Researcher: The target is an OmpA family protein from Hahella, possibly just one domain of it: MKNLSKFSLLAAAVIGLSACASSQPEPVVEEPVVIEPAQPEPVVEPAPEPVVEAAPMPSANIEFAFDSAKIGPGEQGDLQQWASYIQEGAYNRVEIHGHADDTGSADYNRKLSADRANSTVQALRNLVSGQVDFVVVPHGEEQPLAENSNEQGRQMNRRVEIVPQGASL

The starting design is a 66-residue minibinder: NSDYDSEEAEYYAREFLKTLIKLYENGEISEEALESFREANREAEAKGYYLDYEELSELMEEALRQ

A model of the two together, with the target as the first chain:
Amino acid sequence: MKNLSKFSLLAAAVIGLSACASSQPEPVVEEPVVIEPAQPEPVVEPAPEPVVEAAPMPSANIEFAFDSAKIGPGEQGDLQQWASYIQEGAYNRVEIHGHADDTGSADYNRKLSADRANSTVQALRNLVSGQVDFVVVPHGEEQPLAENSNEQGRQMNRRVEIVPQGASL
Amino acid sequence: NSDYDSEEAEYYAREFLKTLIKLYENGEISEEALESFREANREAEAKGYYLDYEELSELMEEALRQ
Repeated sequence: MKNLSKFSLLAAAVIGLSACASSQPEPVVEEPVVIEPAQPEPVVEPAPEPVVEAAPMPSANIEFAFDSAKIGPGEQGDLQQWASYIQEGAYNRVEIHGHADDTGSADYNRKLSADRANSTVQALRNLVSGQVDFVVVPHGEEQPLAENSNEQGRQMNRRVEIVPQGASL
Repeated sequence: NSDYDSEEAEYYAREFLKTLIKLYENGEISEEALESFREANREAEAKGYYLDYEELSELMEEALRQ
């Protein structure tokens, strides 16, 4: 019946609309889609791992008492923050800049500043795993942070500055 | 001692150390003598006090005798 055939085509337009008779649509829809049923192995969307935010770079210097290269217990928190920053940033080279106040000779203060830097390196090595190249840079009294005219300024100068090198990539 | 405070004690400790460093660099005292002074000073500070002028003087006299 060719007329039926044509009618069928016309109905197909409608059927395309309704498709139900024949299904249309496209029902595909439910895609089905979604229909997968079967899977479960879902790709487990990973639970959001806690996003480990990069630790902010510490700003604290390691401070030292008069004529001492010993790291006091009050510095341990700052050392831990620096160690975490170095570790998480995957720095492989860190410069440790030693300083002194203006007490003593230039040669004496250069040695003292080296000893302070070395004490800081040892402390950081106890806190950081992996291969980190710590480089001691002794400045003696030559790079004051503050004036040496009073004890507060001298305390600020009795310090080590920690300078990570290379990009943390 | 009402006349004794941490700033005054630090001043004397600093002035004595300056003198001993000069003496060491001039060869008038040994490195061991200088280090003995430094160690006594650091030990006091670790215990929460500073050596007074008389104690610093005695350490300097001892360093000069070595």

Where do they meet?

Modeller: The site consists mostly of target loops, carrying Ala65 to Ser68, Lys70, Asp101 to Ser105 and Arg158, along with helical residues Tyr108, Leu112, Glu151 and Arg154. The binder faces it with helices 1 and 2. All structures and binding effects here are predictions and may be mistaken. Each variant is compared with the reference, the best design up to that point.

Researcher: What happens with Arg14Trp and Asn41Leu together?

Modeller: The binder's Arg14, in helix 1, lies against the target's Phe66, Thr103 and Arg154, while Asn41, in helix 2, grazes Phe66. The pair is computed to be strongly unfavorable. No reliable binding pose emerges. Both swaps replace polar groups with hydrophobic ones, which may suit this largely polar site poorly, but their effects cannot be separated.

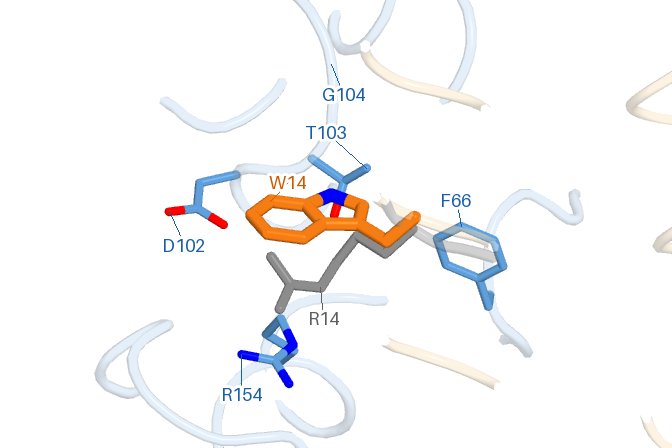
Arg14Trp overlaid on the reference pose near Phe66, Thr103 and Arg154, with the old side chain gray, the new one orange and target residues blue. Dashes in these pictures mark polar contacts in a single prediction; the discussion ignores those that don't recur across predictions.

Researcher: What about Met60Ile?

Modeller: Met60 sits in binder helix 3 and has no consistent contact with the target. The swap is computed to be very unfavorable, and the binder's placement becomes uncertain. Contacts do not explain this, though a branched side chain might disturb how the helices fit together.

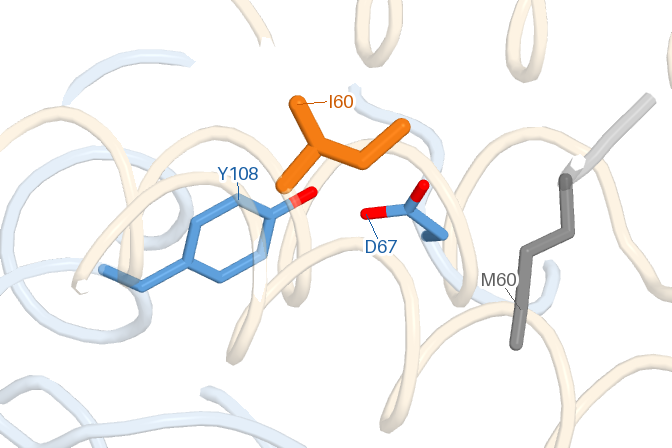
Met60Ile overlaid on the reference pose, with the target's Asp67 and Tyr108.

Researcher: And Arg14Ile alone?

Modeller: That replaces the arginine touching Phe66, Thr103 and the like-charged Arg154 of the target. It is computed to be strongly unfavorable, with no dependable pose. Any relief from charge repulsion seems outweighed by losing arginine's reach and polar tip.

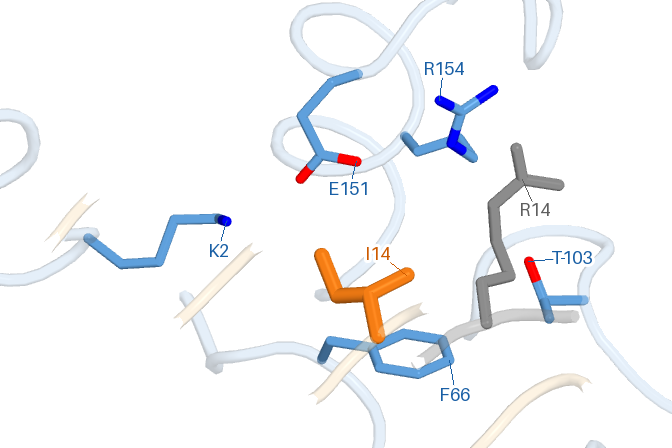
Arg14Ile with the target's Phe66, Thr103, Glu151 and Arg154.

Researcher: How does Glu45Val fare?

Modeller: Glu45, in binder helix 2, only brushes the target's Ala65 and Phe66. This swap is computed to be strongly favorable, and the variant becomes the reference. Valine touches the same pair just as lightly, but the binder's loop residue Tyr50 now rests against Phe66. Removing a charge beside two nonpolar side chains may help that patch close up, although the contacts only partly account for so large a gain.

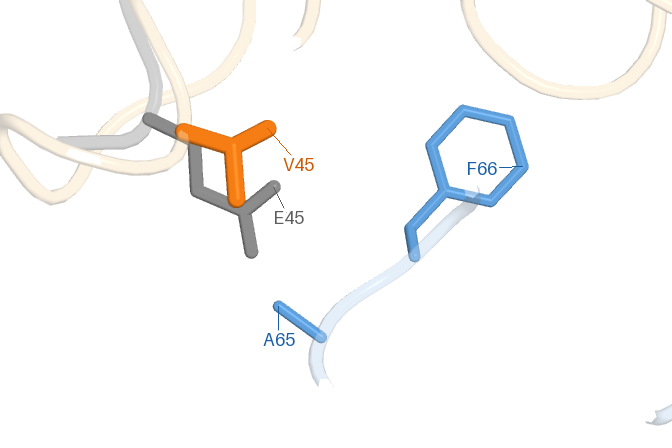
Glu45Val beside the target's Ala65 and Phe66.

Researcher: With Val45 in place, what does Arg14His do?

Modeller: Arg14 still lies across the target's Phe66, Thr103 and Arg154. Histidine there is computed to be highly unfavorable, and the complex has no trustworthy arrangement. It is polar, but short and mostly uncharged, so polarity alone appears insufficient.

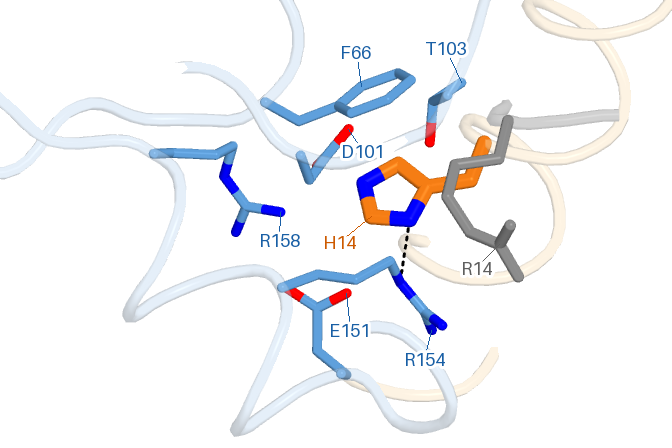
Arg14His with target residues including Phe66, Thr103 and Arg154.

Researcher: What about Arg38Glu?

Modeller: From binder helix 2, Arg38 forms a salt bridge with the target's Asp67, and both touches and hydrogen-bonds to Tyr108. Reversing its charge is computed to be strongly unfavorable. The binder finds no settled position, probably because the salt bridge is gone and one acid would face another.

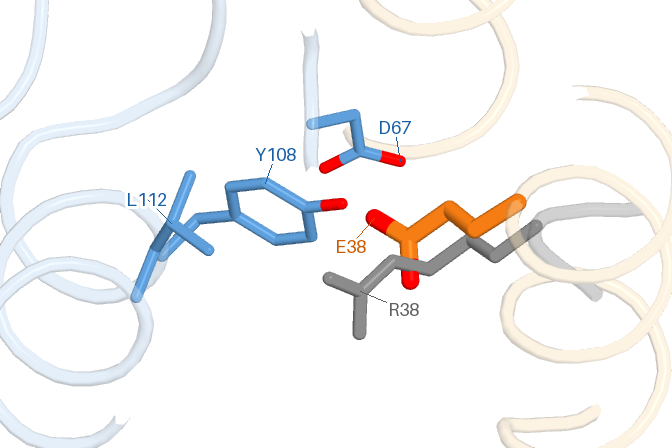
Arg38Glu overlaid on the reference pose near Asp67, Tyr108 and Leu112.

Researcher: And Ile21Met combined with Arg38Trp?

Modeller: Ile21, in binder helix 1, leans on the target's Tyr108, and Arg38 links that ring with Asp67. The combination is computed to be very unfavorable, leaving the pose unresolved. Tryptophan cannot form the salt bridge, a loss it shares with glutamate, but the methionine could also contribute.

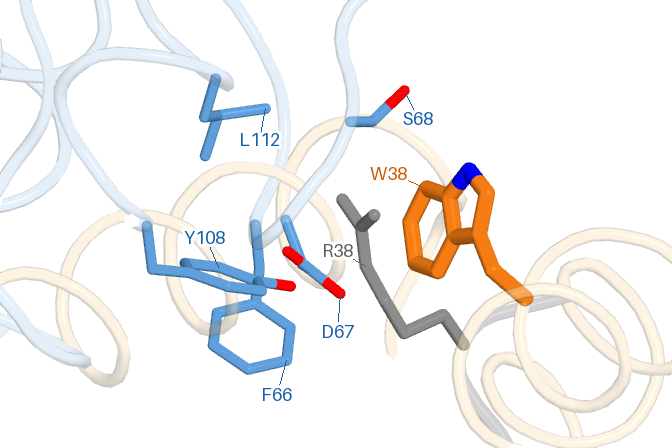
Arg38Trp overlaid on the reference pose near Asp67, Ser68 and Tyr108.

Researcher: What does Glu10Met change?

Modeller: Glu10, in binder helix 1, touches the target's Glu151, putting two negative charges close together. The swap is computed to be about neutral, so the reference stays. Methionine contacts both Glu151 and Phe66, while the binder's Tyr50 loses Phe66. One contact with that ring may simply be traded for another.

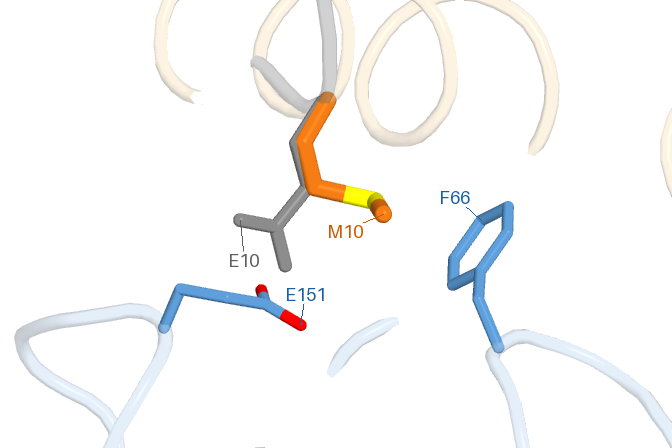
Glu10Met near Phe66 and Glu151, with the reference binder overlaid on the new pose.

Researcher: How about Glu10Leu with Leu34Val?

Modeller: Glu10 neighbors the target's Glu151, and Leu34, in binder helix 2, just reaches Tyr108. Together the swaps are computed to be strongly unfavorable, and no credible pose remains. Since methionine is tolerated at position 10, losing the charge is an unlikely explanation by itself. Leucine's branched shape or the smaller side chain at 34 could be responsible.

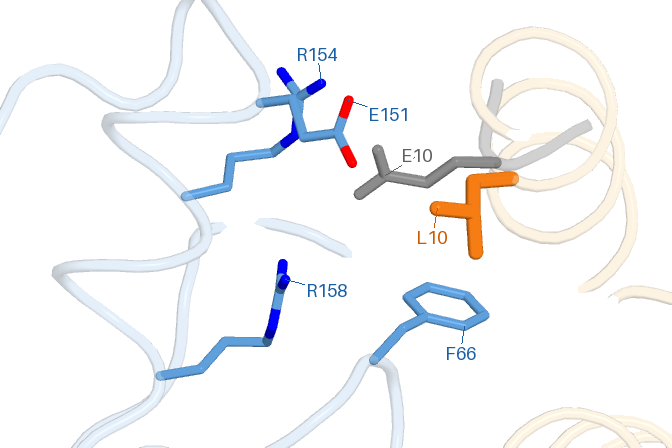
Glu10Leu overlaid on the reference pose near Phe66, Glu151, Arg154 and Arg158.

Researcher: And Glu10Arg with Tyr50Phe?

Modeller: Glu10 sits by the target's Glu151, and Tyr50 lies against Phe66. This variant is computed to be heavily unfavorable, with the docking left uncertain. Arginine might pair with Glu151, but it would also approach the target's Arg154 and Arg158. The loss of the tyrosine hydroxyl is another possible cause.

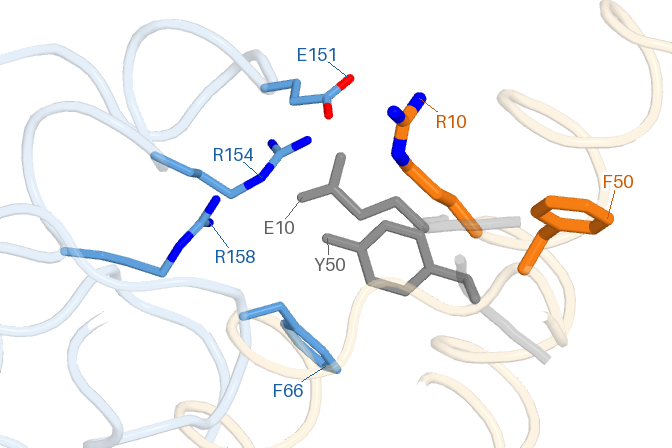
Glu10Arg and Tyr50Phe overlaid on the reference pose near Phe66, Glu151, Arg154 and Arg158.

Researcher: What happens with Leu17Phe?

Modeller: Leu17, in binder helix 1, nestles against the target's Phe66 and Asp67. The swap is computed to be strongly unfavorable. The binder has no well-defined placement, suggesting that a rigid ring is too bulky for this central spot.

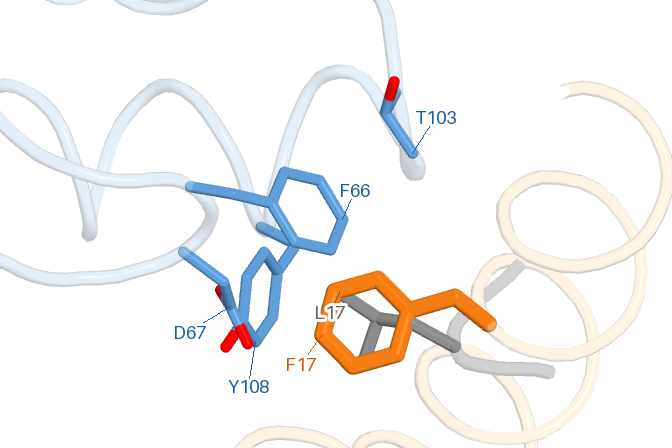
Leu17Phe with the target's Phe66, Asp67, Thr103 and Tyr108.

Researcher: And Val45Pro?

Modeller: Val45 makes glancing contact with the target's Ala65 and Phe66. Proline is computed to be very unfavorable here and yields no reliable pose. It lacks the backbone hydrogen needed for helical bonding, so it probably distorts binder helix 2.

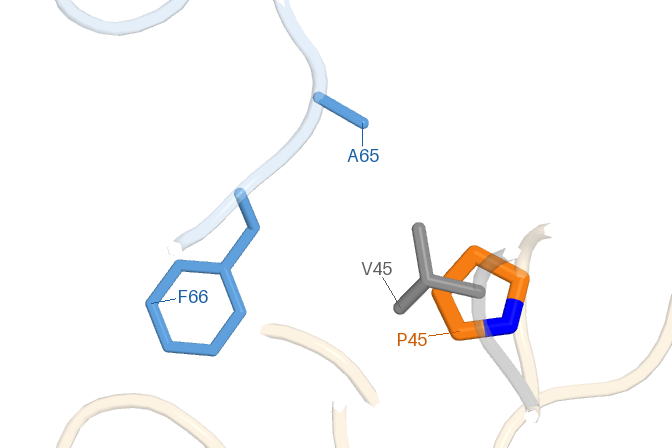
Val45Pro overlaid on the reference pose beside Ala65 and Phe66.

Researcher: What about Glu10Gln and Arg42Gln together?

Modeller: Glu10 touches the target's Glu151, while Arg42, in binder helix 2, lies along Asp67 and Ser68. The pair is computed to be strongly unfavorable, and the binding geometry becomes unclear. Each swap removes a charge, but the contacts do not reveal which one matters, or why.

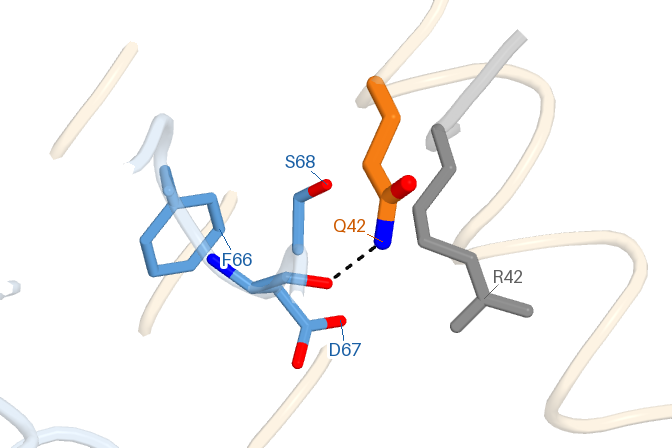
Arg42Gln with the target's Phe66, Asp67 and Ser68.

Researcher: How does Phe37Tyr fare?

Modeller: Phe37, in binder helix 2, has no regular partner on the target. The swap is computed to be favorable, and this variant is the new reference. Tyr37 hydrogen-bonds to the target's Asp67, and the pose shifts. The binder's Asn41 gains a hydrogen bond to the Phe66 backbone and Val45 settles against Ala65, while Arg42 eases away from Ser68. The added hydroxyl likely anchors the helix to this loop while preserving the ring's place in the binder.

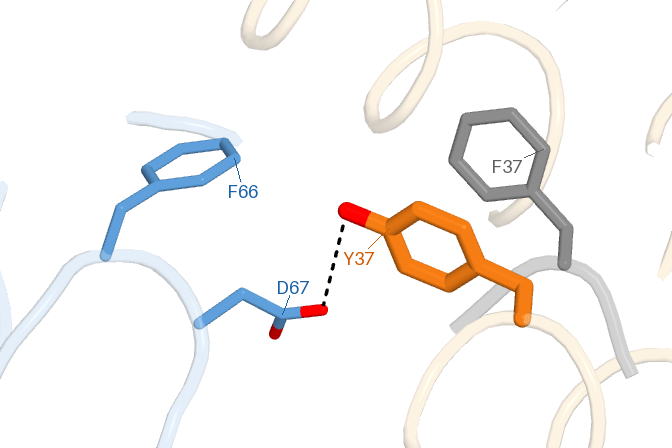
Phe37Tyr with the target's Phe66 and Asp67.

Researcher: From there, what do Leu34Phe and Arg42Asn do?

Modeller: Both contacts are marginal in the reference, Leu34 with the target's Tyr108 and Arg42 with Ser68. The pair is computed to be favorable, and both swaps are carried forward. Phe34 rests against Tyr108, and Asn42 hydrogen-bonds to Ser68 and touches Lys70. In binder helix 1, Ser6 gains a hydrogen bond to Glu151, Glu10 a salt bridge with Arg158, and Leu17 a contact with Thr103. The larger ring may fill a gap, and a short neutral amide may suit Lys70 better than arginine does. Neither swap can be credited alone.

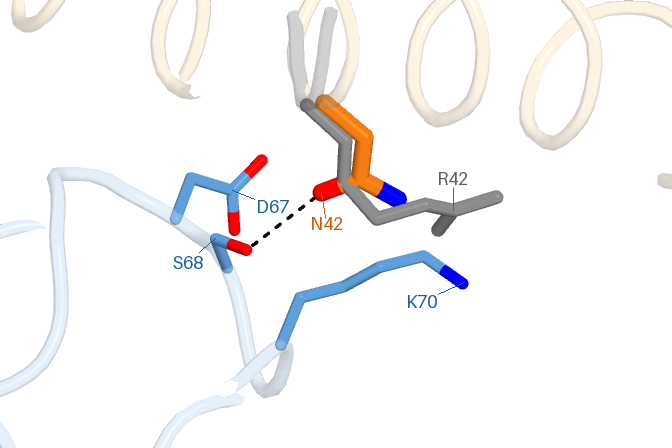
Arg42Asn with the target's Asp67, Ser68 and Lys70.

Researcher: What about Asp3Tyr?

Modeller: Asp3 lies in the binder's opening loop, with no lasting target contact. The swap is computed to be strongly unfavorable. Tyrosine makes no steady contact either, yet the pose moves. Asn42 now touches and hydrogen-bonds to the target's Asp67, but Ser6 loses its bond to Glu151, Glu10 its salt bridge with Arg154, and Leu17 its contact with Thr103. The effect looks indirect, perhaps through unsettling the start of helix 1.

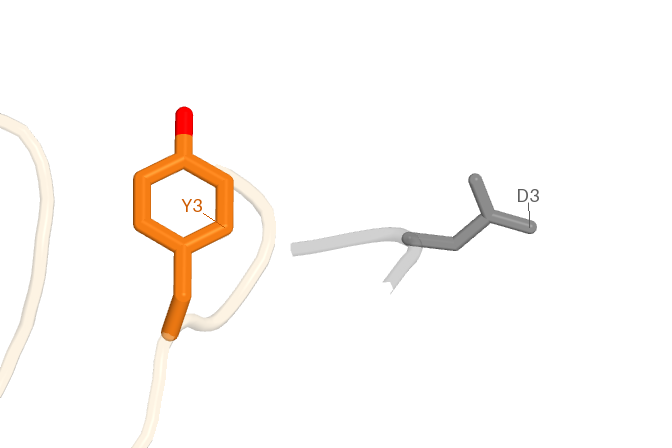
Asp3Tyr with the reference binder overlaid on the new pose and no target residue close enough to be drawn.

Researcher: And Arg14Lys?

Modeller: In this reference, Arg14 touches the target's Phe66, Thr103 and Arg154, forms a salt bridge with Asp102 and hydrogen-bonds to Thr103. Lysine is computed to be very unfavorable. It still touches Phe66 and Thr103 and remains near Arg154, but makes neither polar bond. The pose shifts, separating the binder's Ser6 and Tyr50 from Glu151, and Leu17 from Thr103. Positive charge evidently falls short: arginine's flat guanidinium group, with its several hydrogen-bond donors, probably matters, which fits the other swaps here too.

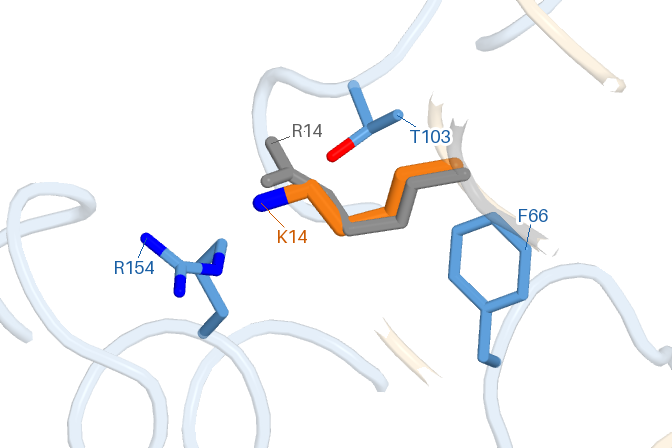
Arg14Lys near Phe66, Thr103 and Arg154, with the reference binder overlaid on the new pose.

Researcher: Which design is best overall?

Modeller: The one carrying Leu34Phe, Phe37Tyr, Arg42Asn and Glu45Val, all in helix 2. It is computed to be much more favorable than the start, with a confidently predicted interface: NSDYDSEEAEYYAREFLKTLIKLYENGEISEEAFESYREANNEAVAKGYYLDYEELSELMEEALRQ

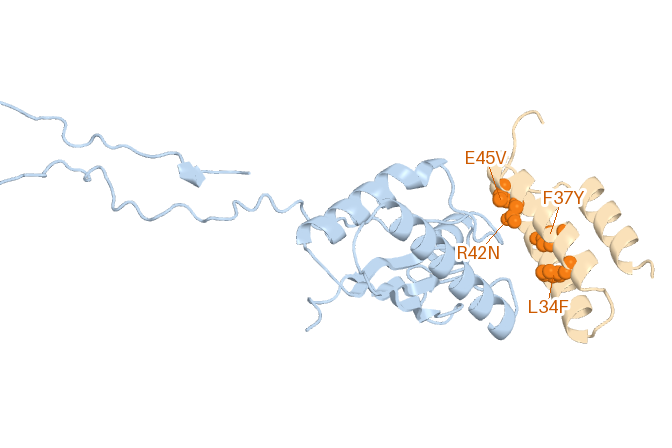
The whole final complex, with the target pale blue, the binder pale orange and the side chains that differ from the start as orange spheres.

Researcher: So what does this target want from a binder?

Modeller: The predictions favor two arginine anchors: binder Arg14 engaging the target's Asp102 and Thr103, and Arg38 engaging Asp67 and Tyr108. Between them, leucine at 17 fits against both target loops. The target's Phe66 is covered by binder Ala13, Arg14, Leu17 and Tyr50, and its Tyr108 by the hydrophobic Leu17, Ile21 and Phe34.

Along helix 2, they favor hydrogen-bonding side chains facing the target's Phe66 to Ser68, namely Tyr37, Asn41 and Asn42, followed by a small nonpolar Val45 beside Ala65. Phe34 and Asn42 are supported only as a pair. At the edges, binder Ser6 and Tyr50 bond to Glu151, Glu25 bonds to Ser105, and Glu10 pairs with Arg154 and Arg158, although methionine is tolerated at 10 in an earlier reference.

The predictions argue against replacing either arginine, even with lysine at 14, against phenylalanine at 17 and against proline at 45. They also counsel care with binder Asp3 and Met60, where swaps are computed to be costly despite the lack of steady target contact.